# Nanobody design against ribonuclease P protein

The target is the ribonuclease P protein component from Alphaproteobacteria.

Target sequence: MPQRADFLRLQASGRKQVTPGFILQVAARPSDIPAGRQPRVGFTVTKKIGNAVIRNRVRRRLRSLAREILVPSARIDLDYVLIGRHDAVRRDYASMADDLRRALHRLKVQEPAGAT

Starting nanobody, numbered sequentially along the chain: EVQLLESGGGLVQAGDSLRLSCAASGRTSSIEAMGWFRQAPGKEREFVAAIILSGGTTYYADSVKGRFTISRDNAKNTVYLQMNSLKPEDTAIYYCAAALSDDLDEDDIDLVMNYWGQGTQVTVSS

A model of the two together, with the target as the first chain:
Amino acid sequence: MPQRADFLRLQASGRKQVTPGFILQVAARPSDIPAGRQPRVGFTVTKKIGNAVIRNRVRRRLRSLAREILVPSARIDLDYVLIGRHDAVRRDYASMADDLRRALHRLKVQEPAGAT
Amino acid sequence: EVQLLESGGGLVQAGDSLRLSCAASGRTSSIEAMGWFRQAPGKEREFVAAIILSGGTTYYADSVKGRFTISRDNAKNTVYLQMNSLKPEDTAIYYCAAALSDDLDEDDIDLVMNYWGQGTQVTVSS
Repeated sequence: MPQRADFLRLQASGRKQVTPGFILQVAARPSDIPAGRQPRVGFTVTKKIGNAVIRNRVRRRLRSLAREILVPSARIDLDYVLIGRHDAVRRDYASMADDLRRALHRLKVQEPAGAT
Repeated sequence: EVQLLESGGGLVQAGDSLRLSCAASGRTSSIEAMGWFRQAPGKEREFVAAIILSGGTTYYADSVKGRFTISRDNAKNTVYLQMNSLKPEDTAIYYCAAALSDDLDEDDIDLVMNYWGQGTQVTVSS
């Protein structure tokens, strides 16, 4: 999991996409990270979203999205963060999945087809 | 690669008015919202006002409603903050910000912003 300093660096990046359920942030990995390591994916759910039960639900939904859609095509030279938003509590999962696919495409942050 | 150029800050007395400007340059066609934030010494940066460039919908922090007005120049990617009835509590560094999304939410509006200016000091003396 990225450290707090990595989240602040990602927050300052202009490489983000806003969706109803989450914000996707992306930044280049620090240059000293060895080649061949797996992509880093982090999750942030603030206390403003709700109580602990609600935050855990959002966290679980974001992890599921990342496992299904992000990790399989994520680039090893990038750091990714999903920031939960209010709609992540109840937004249809398929819609959130489509949001994530579009966000990744718009930022051009996926491995090219056939690169796996 | 958007640059934000702020102007209009300064020292004024309580009750005075001041107008801040922020001009966006670079790849500005993607900008969907612009806004103002401020940070007083020893405090967290807080939202002040924002405008969605298409349609002109505006948002204000409760602390400035009725006193501050955000507006845009129809011909340019420039926004203004008209600050009337200034109070010593308004003393802060004011930052312009621009977003590539119009999906603004009061809980995370700072996180929606993609680009930030360097800030301009506004000082209101009693």

All structures and outcomes here are computed predictions, and none has been tested by experiment.

## CDR3 beside target Val18 and Arg85

The first candidate puts glutamine in place of Asp103 in the binder's CDR3 loop, and is predicted to bind about as well as the starting design. Asp103 forms a backbone hydrogen bond and a salt bridge with target Arg85. Glutamine keeps the backbone bond and trades the bridge for contact with target Pro20, which may offset the loss. The starting design remains the best design so far.

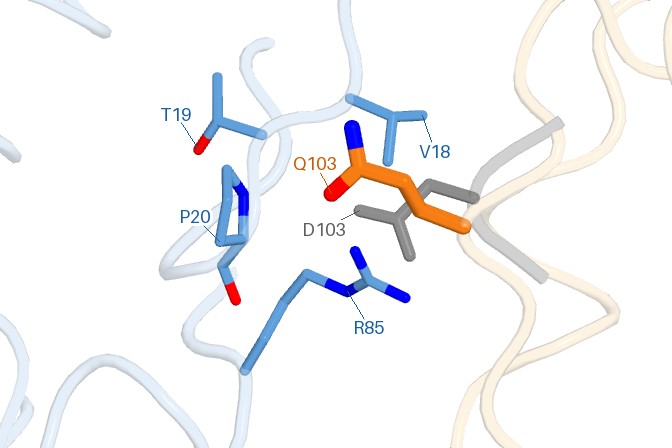
Glutamine (orange) in place of Asp103 (gray), with target Val18, Pro20 and Arg85 in blue. Throughout, dashed lines are the polar contacts of just the one model drawn; only those that persist from model to model count as bonds in the text.

With threonine in place of Ser101, the nanobody is predicted to bind worse. Serine rests against Val18 on a target strand, whereas the threonine candidate cannot be placed reliably on the target. The extra methyl group may crowd a close fit.

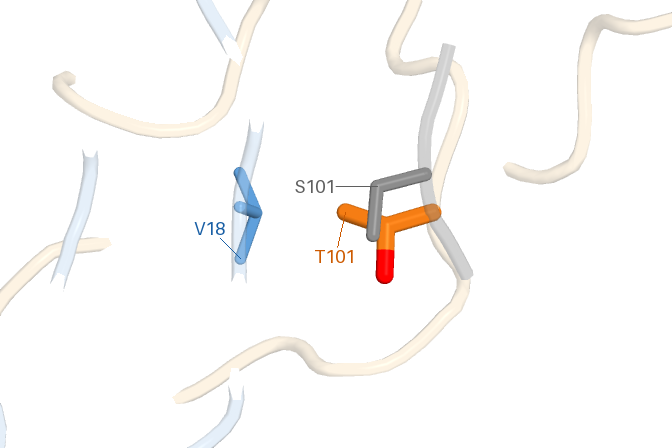
Threonine in place of Ser101, with target Val18.

Leucine in place of Ser101 is predicted to bind far worse. The contact with target Val18 gives way to an uncertain binding arrangement. Leucine is ordinarily a good partner for valine, so its bulk or the loss of serine's hydroxyl may be responsible.

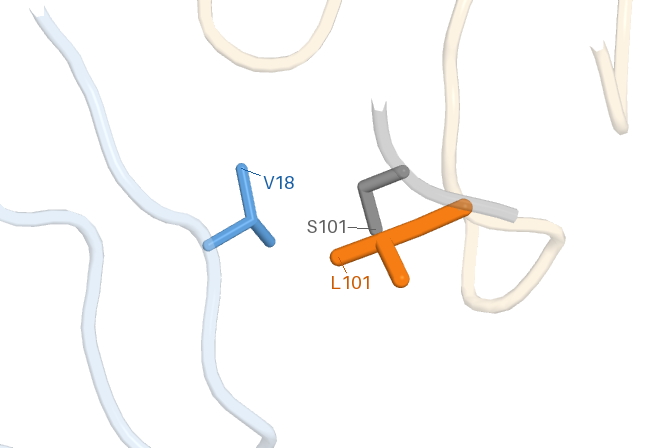
Leucine in place of Ser101, with target Val18.

A candidate with proline in place of Asp103 is predicted to bind much worse. No dependable structure shows what becomes of the bonds to target Arg85. Proline restricts the backbone and lacks an amide hydrogen, so it plausibly disrupts the hydrogen bonding that glutamine preserves.

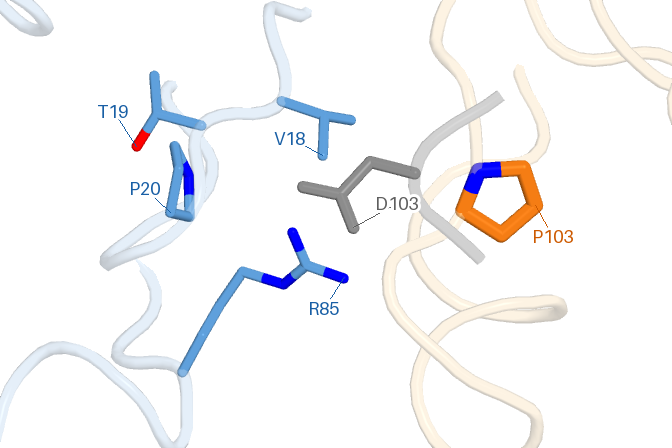
Proline in place of Asp103, laid onto the earlier design's pose, with target Val18, Pro20 and Arg85.

## CDR3 facing target Lys48, Arg85 and His86

With arginine in place of Asp107, the nanobody is predicted to bind far better. Aspartate only lies against target Lys48. Arginine keeps that contact and also presses against target His86 and hydrogen bonds to it. Its reach and polar tip probably suit these helical residues, even though it brings a positive charge near a lysine. This candidate becomes the best design so far, and Arg107 is carried forward.

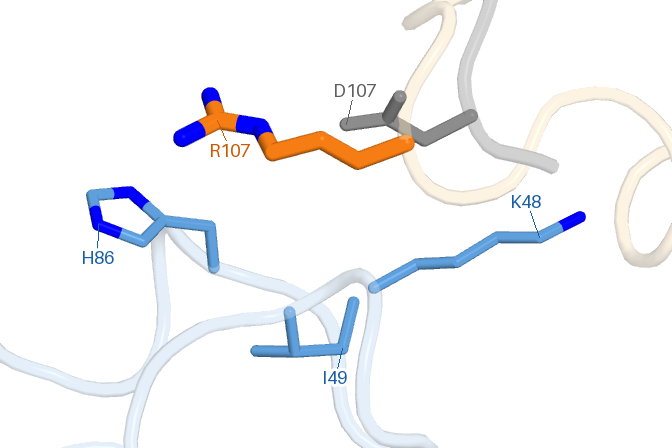
Arginine in place of Asp107, with target Lys48, Ile49 and His86.

Tyrosine in place of Asp108 is predicted to bind far worse than the Arg107 design. Aspartate makes a salt bridge with Arg85 in a target loop, which a neutral ring cannot reproduce. The new complex is too uncertain for its contacts to be read.

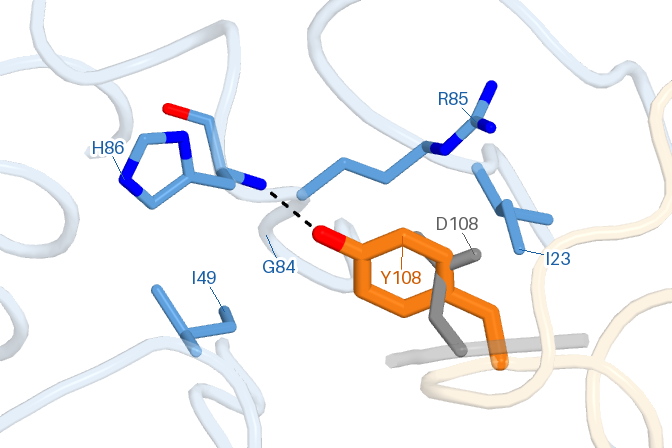
Tyrosine in place of Asp108, with target Ile23, Ile49, Arg85 and His86.

Putting leucine in place of Arg107 gives a candidate predicted to bind much worse. Leucine still sits against target Lys48 but loses both the packing and the hydrogen bond with target His86. This supports the idea that arginine's advantage comes from reaching the histidine.

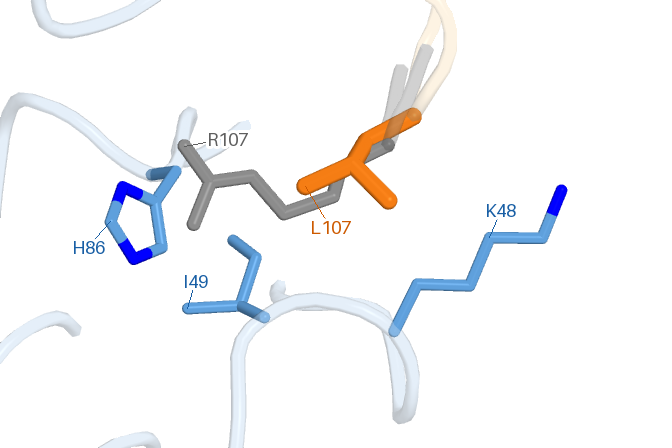
Leucine in place of Arg107, with target Lys48, Ile49 and His86.

Glutamate in place of Asp108 is predicted to bind far worse. Where aspartate pairs with target Arg85, this candidate has no reliable placement. The charge is unchanged, which suggests that the length of the side chain matters too.

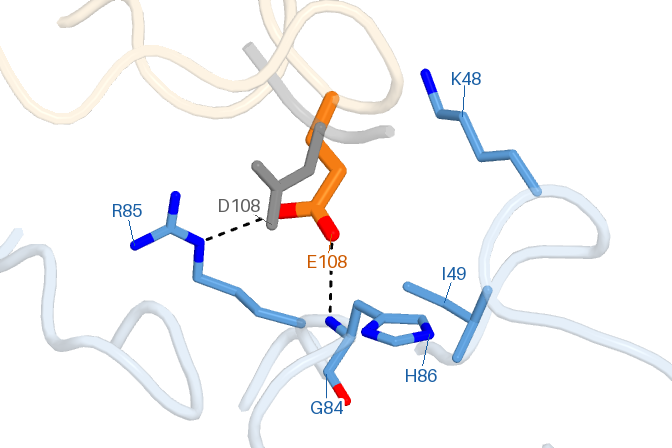
Glutamate in place of Asp108, with target Lys48, Arg85 and His86.

## Along target Lys16, Val18 and Pro20

Leucine in place of Ser101, now alongside Arg107, is predicted to bind far worse than the best design so far. Serine's fit against target Val18 is again replaced by an uncertain complex, so the arginine does not appear to compensate.

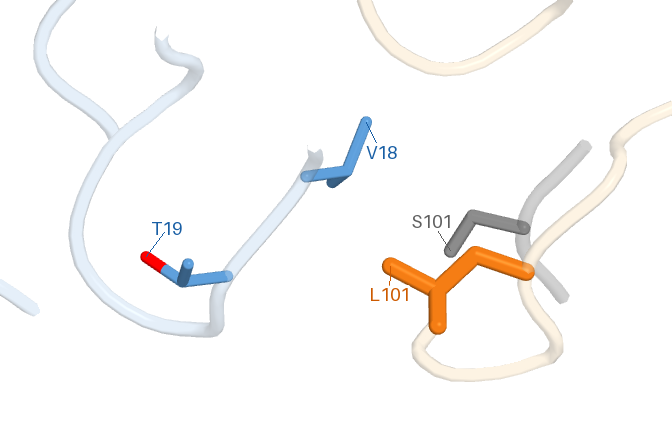
Leucine in place of Ser101, with target Val18 and Thr19.

The candidate with glutamate in place of Asp103 is predicted to bind worse. Like glutamine, it keeps the backbone bond to target Arg85, meets target Pro20 and loses the salt bridge, here despite retaining the charge. Binder Arg107 also loses its packing against target Lys48. That side effect may explain why glutamate fares less well than glutamine, although the two changes are made in different designs.

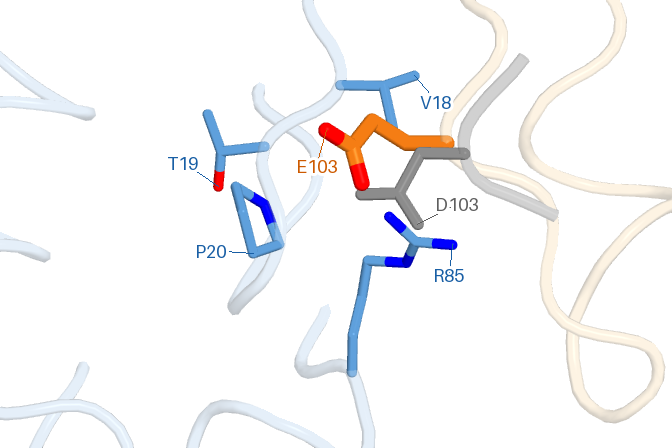
Glutamate in place of Asp103, with target Val18, Pro20 and Arg85.

With leucine in place of Asn114, near the end of CDR3, the nanobody is predicted to bind worse. In the best design so far, asparagine only grazes Lys16 on a target strand, while leucine makes fuller contact with it. The contacts therefore do not explain the result.

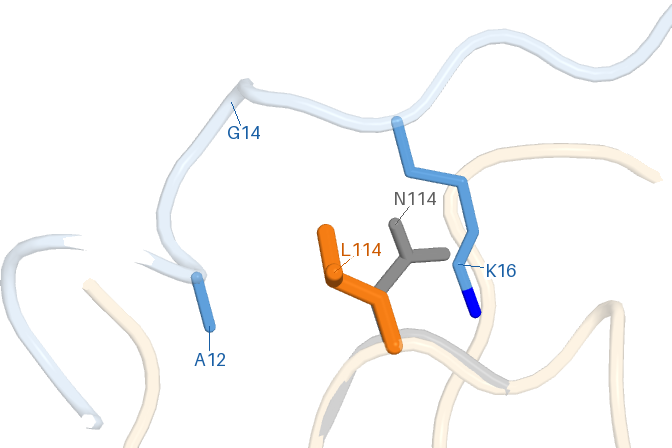
Leucine in place of Asn114, with the old binder laid onto the new pose and target Ala12, Gly14 and Lys16 shown.

Glycine in place of Ser101 is predicted to bind much worse. It removes the side chain that meets target Val18, and no trustworthy arrangement emerges. Glycine may leave a gap or loosen the loop. Taken with threonine and leucine, this suggests a position closely matched to serine's size.

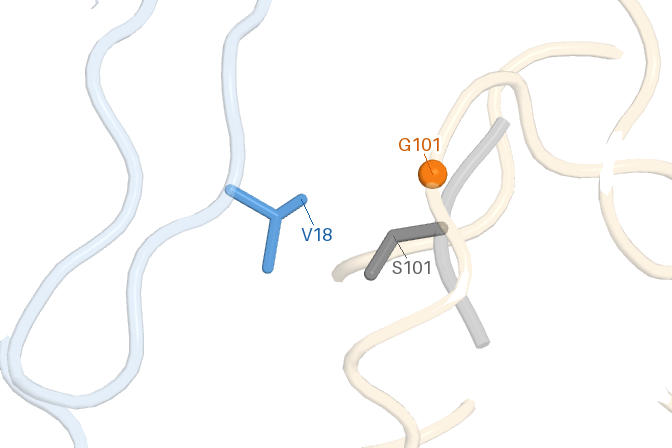
Glycine in place of Ser101, with target Val18.

## The C-terminal half of CDR3

A nanobody with glutamate in place of Arg107 is predicted to bind far worse. The packing and hydrogen bond with target His86 disappear, and glutamate only brushes target Lys48 despite their opposite charges. Like aspartate and leucine, it fails to engage the histidine, which seems to matter more than matching the lysine's charge.

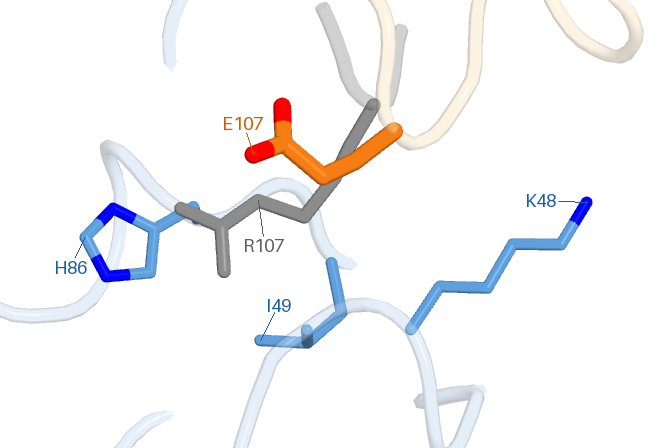
Glutamate in place of Arg107, with target Lys48, Ile49 and His86.

Threonine in place of Asn114 is predicted to bind much worse. Both residues make only slight contact with target Lys16, and the differences lie elsewhere. Binder Asp108 gains a hydrogen bond to the backbone of target His86, and binder Asp110 gains a salt bridge with target Lys48, while binder Arg107 stops packing against that lysine. Threonine may rearrange the loop, but these contacts do not clearly account for so large a decline.

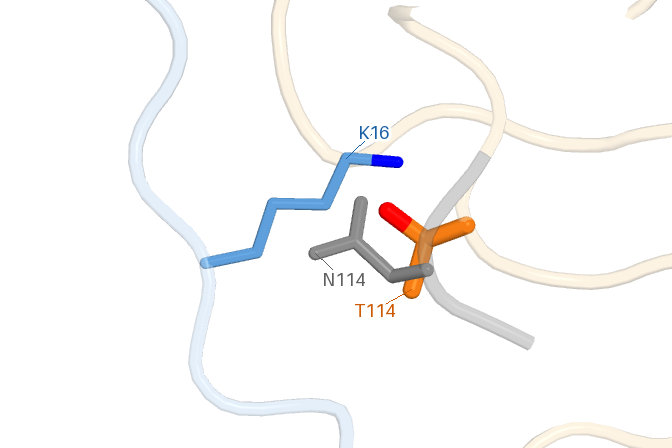
Threonine in place of Asn114, with target Lys16.

With tryptophan in place of Asp108, the candidate is predicted to bind far worse. The acid that pairs with target Arg85 is gone, and the nanobody's position becomes uncertain. Tryptophan, tyrosine and glutamate are all larger than aspartate, so space here may be limited.

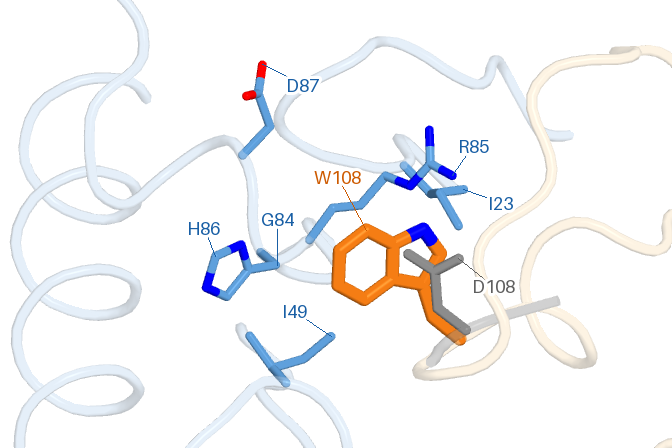
Tryptophan in place of Asp108, laid onto the earlier design's pose, with target Ile23, Ile49, Arg85 and His86.

Tyrosine in place of Leu111 is predicted to bind better. It keeps leucine's backbone hydrogen bond to target Lys16 and adds packing against Thr46 in a target loop and Ile83 on a target strand. The broad ring probably covers surface that leucine misses, though the nanobody also shifts on the target, which may contribute. The change is kept.

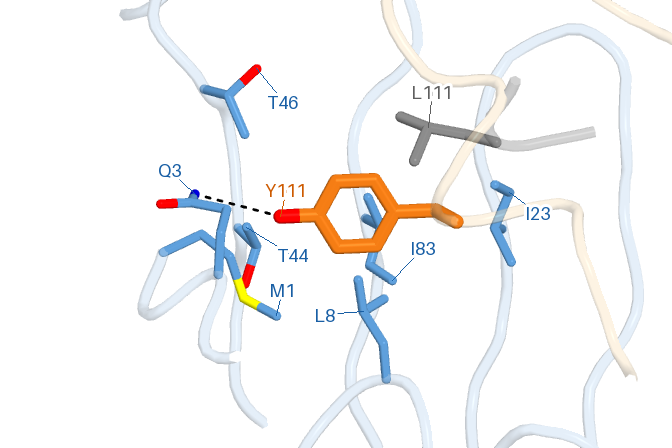
Tyrosine in place of Leu111, with target Ile23, Thr44, Thr46 and Ile83.

## The interface as a whole

The best design overall has arginine in place of Asp107 and tyrosine in place of Leu111. It is predicted to bind far better than the starting nanobody, with moderate confidence in the modelled interface.

Final sequence: EVQLLESGGGLVQAGDSLRLSCAASGRTSSIEAMGWFRQAPGKEREFVAAIILSGGTTYYADSVKGRFTISRDNAKNTVYLQMNSLKPEDTAIYYCAAALSDDLDERDIDYVMNYWGQGTQVTVSS

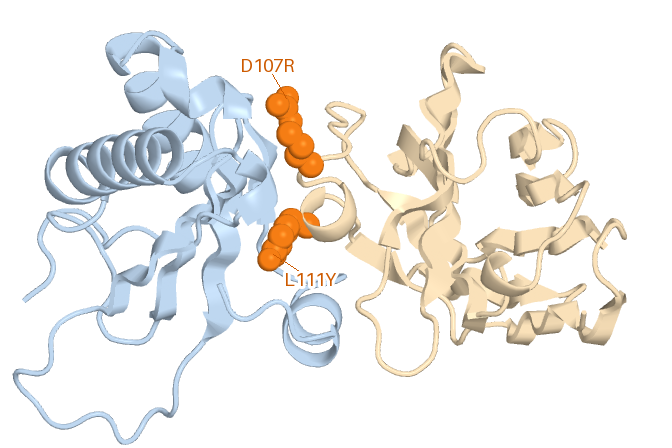
The final complex, with the target in pale blue, the binder in pale orange, and binder Arg107 and Tyr111 as orange spheres.

The predictions favor an interface carried by CDR3. Binder position 107 does best with arginine, a long hydrogen-bonding side chain that spans target Lys48 and His86. Position 111 benefits from tyrosine's ring against target Thr46 and Ile83. Short acids at binder positions 103 and 108 pair with target Arg85, although glutamine is tolerated at 103 in the starting design. Binder Ser101, Asp103 and Val112 cover target Val18, while the backbones of binder Tyr111 and Met113 hydrogen bond to target Lys16.

In the binder, the predictions disfavor enlarging or removing the side chain at 101, proline or glutamate at 103, leucine or an acid at 107, and larger residues at 108, even with the same charge. They also favor keeping Asn114 over leucine or threonine, despite how little of the target it touches.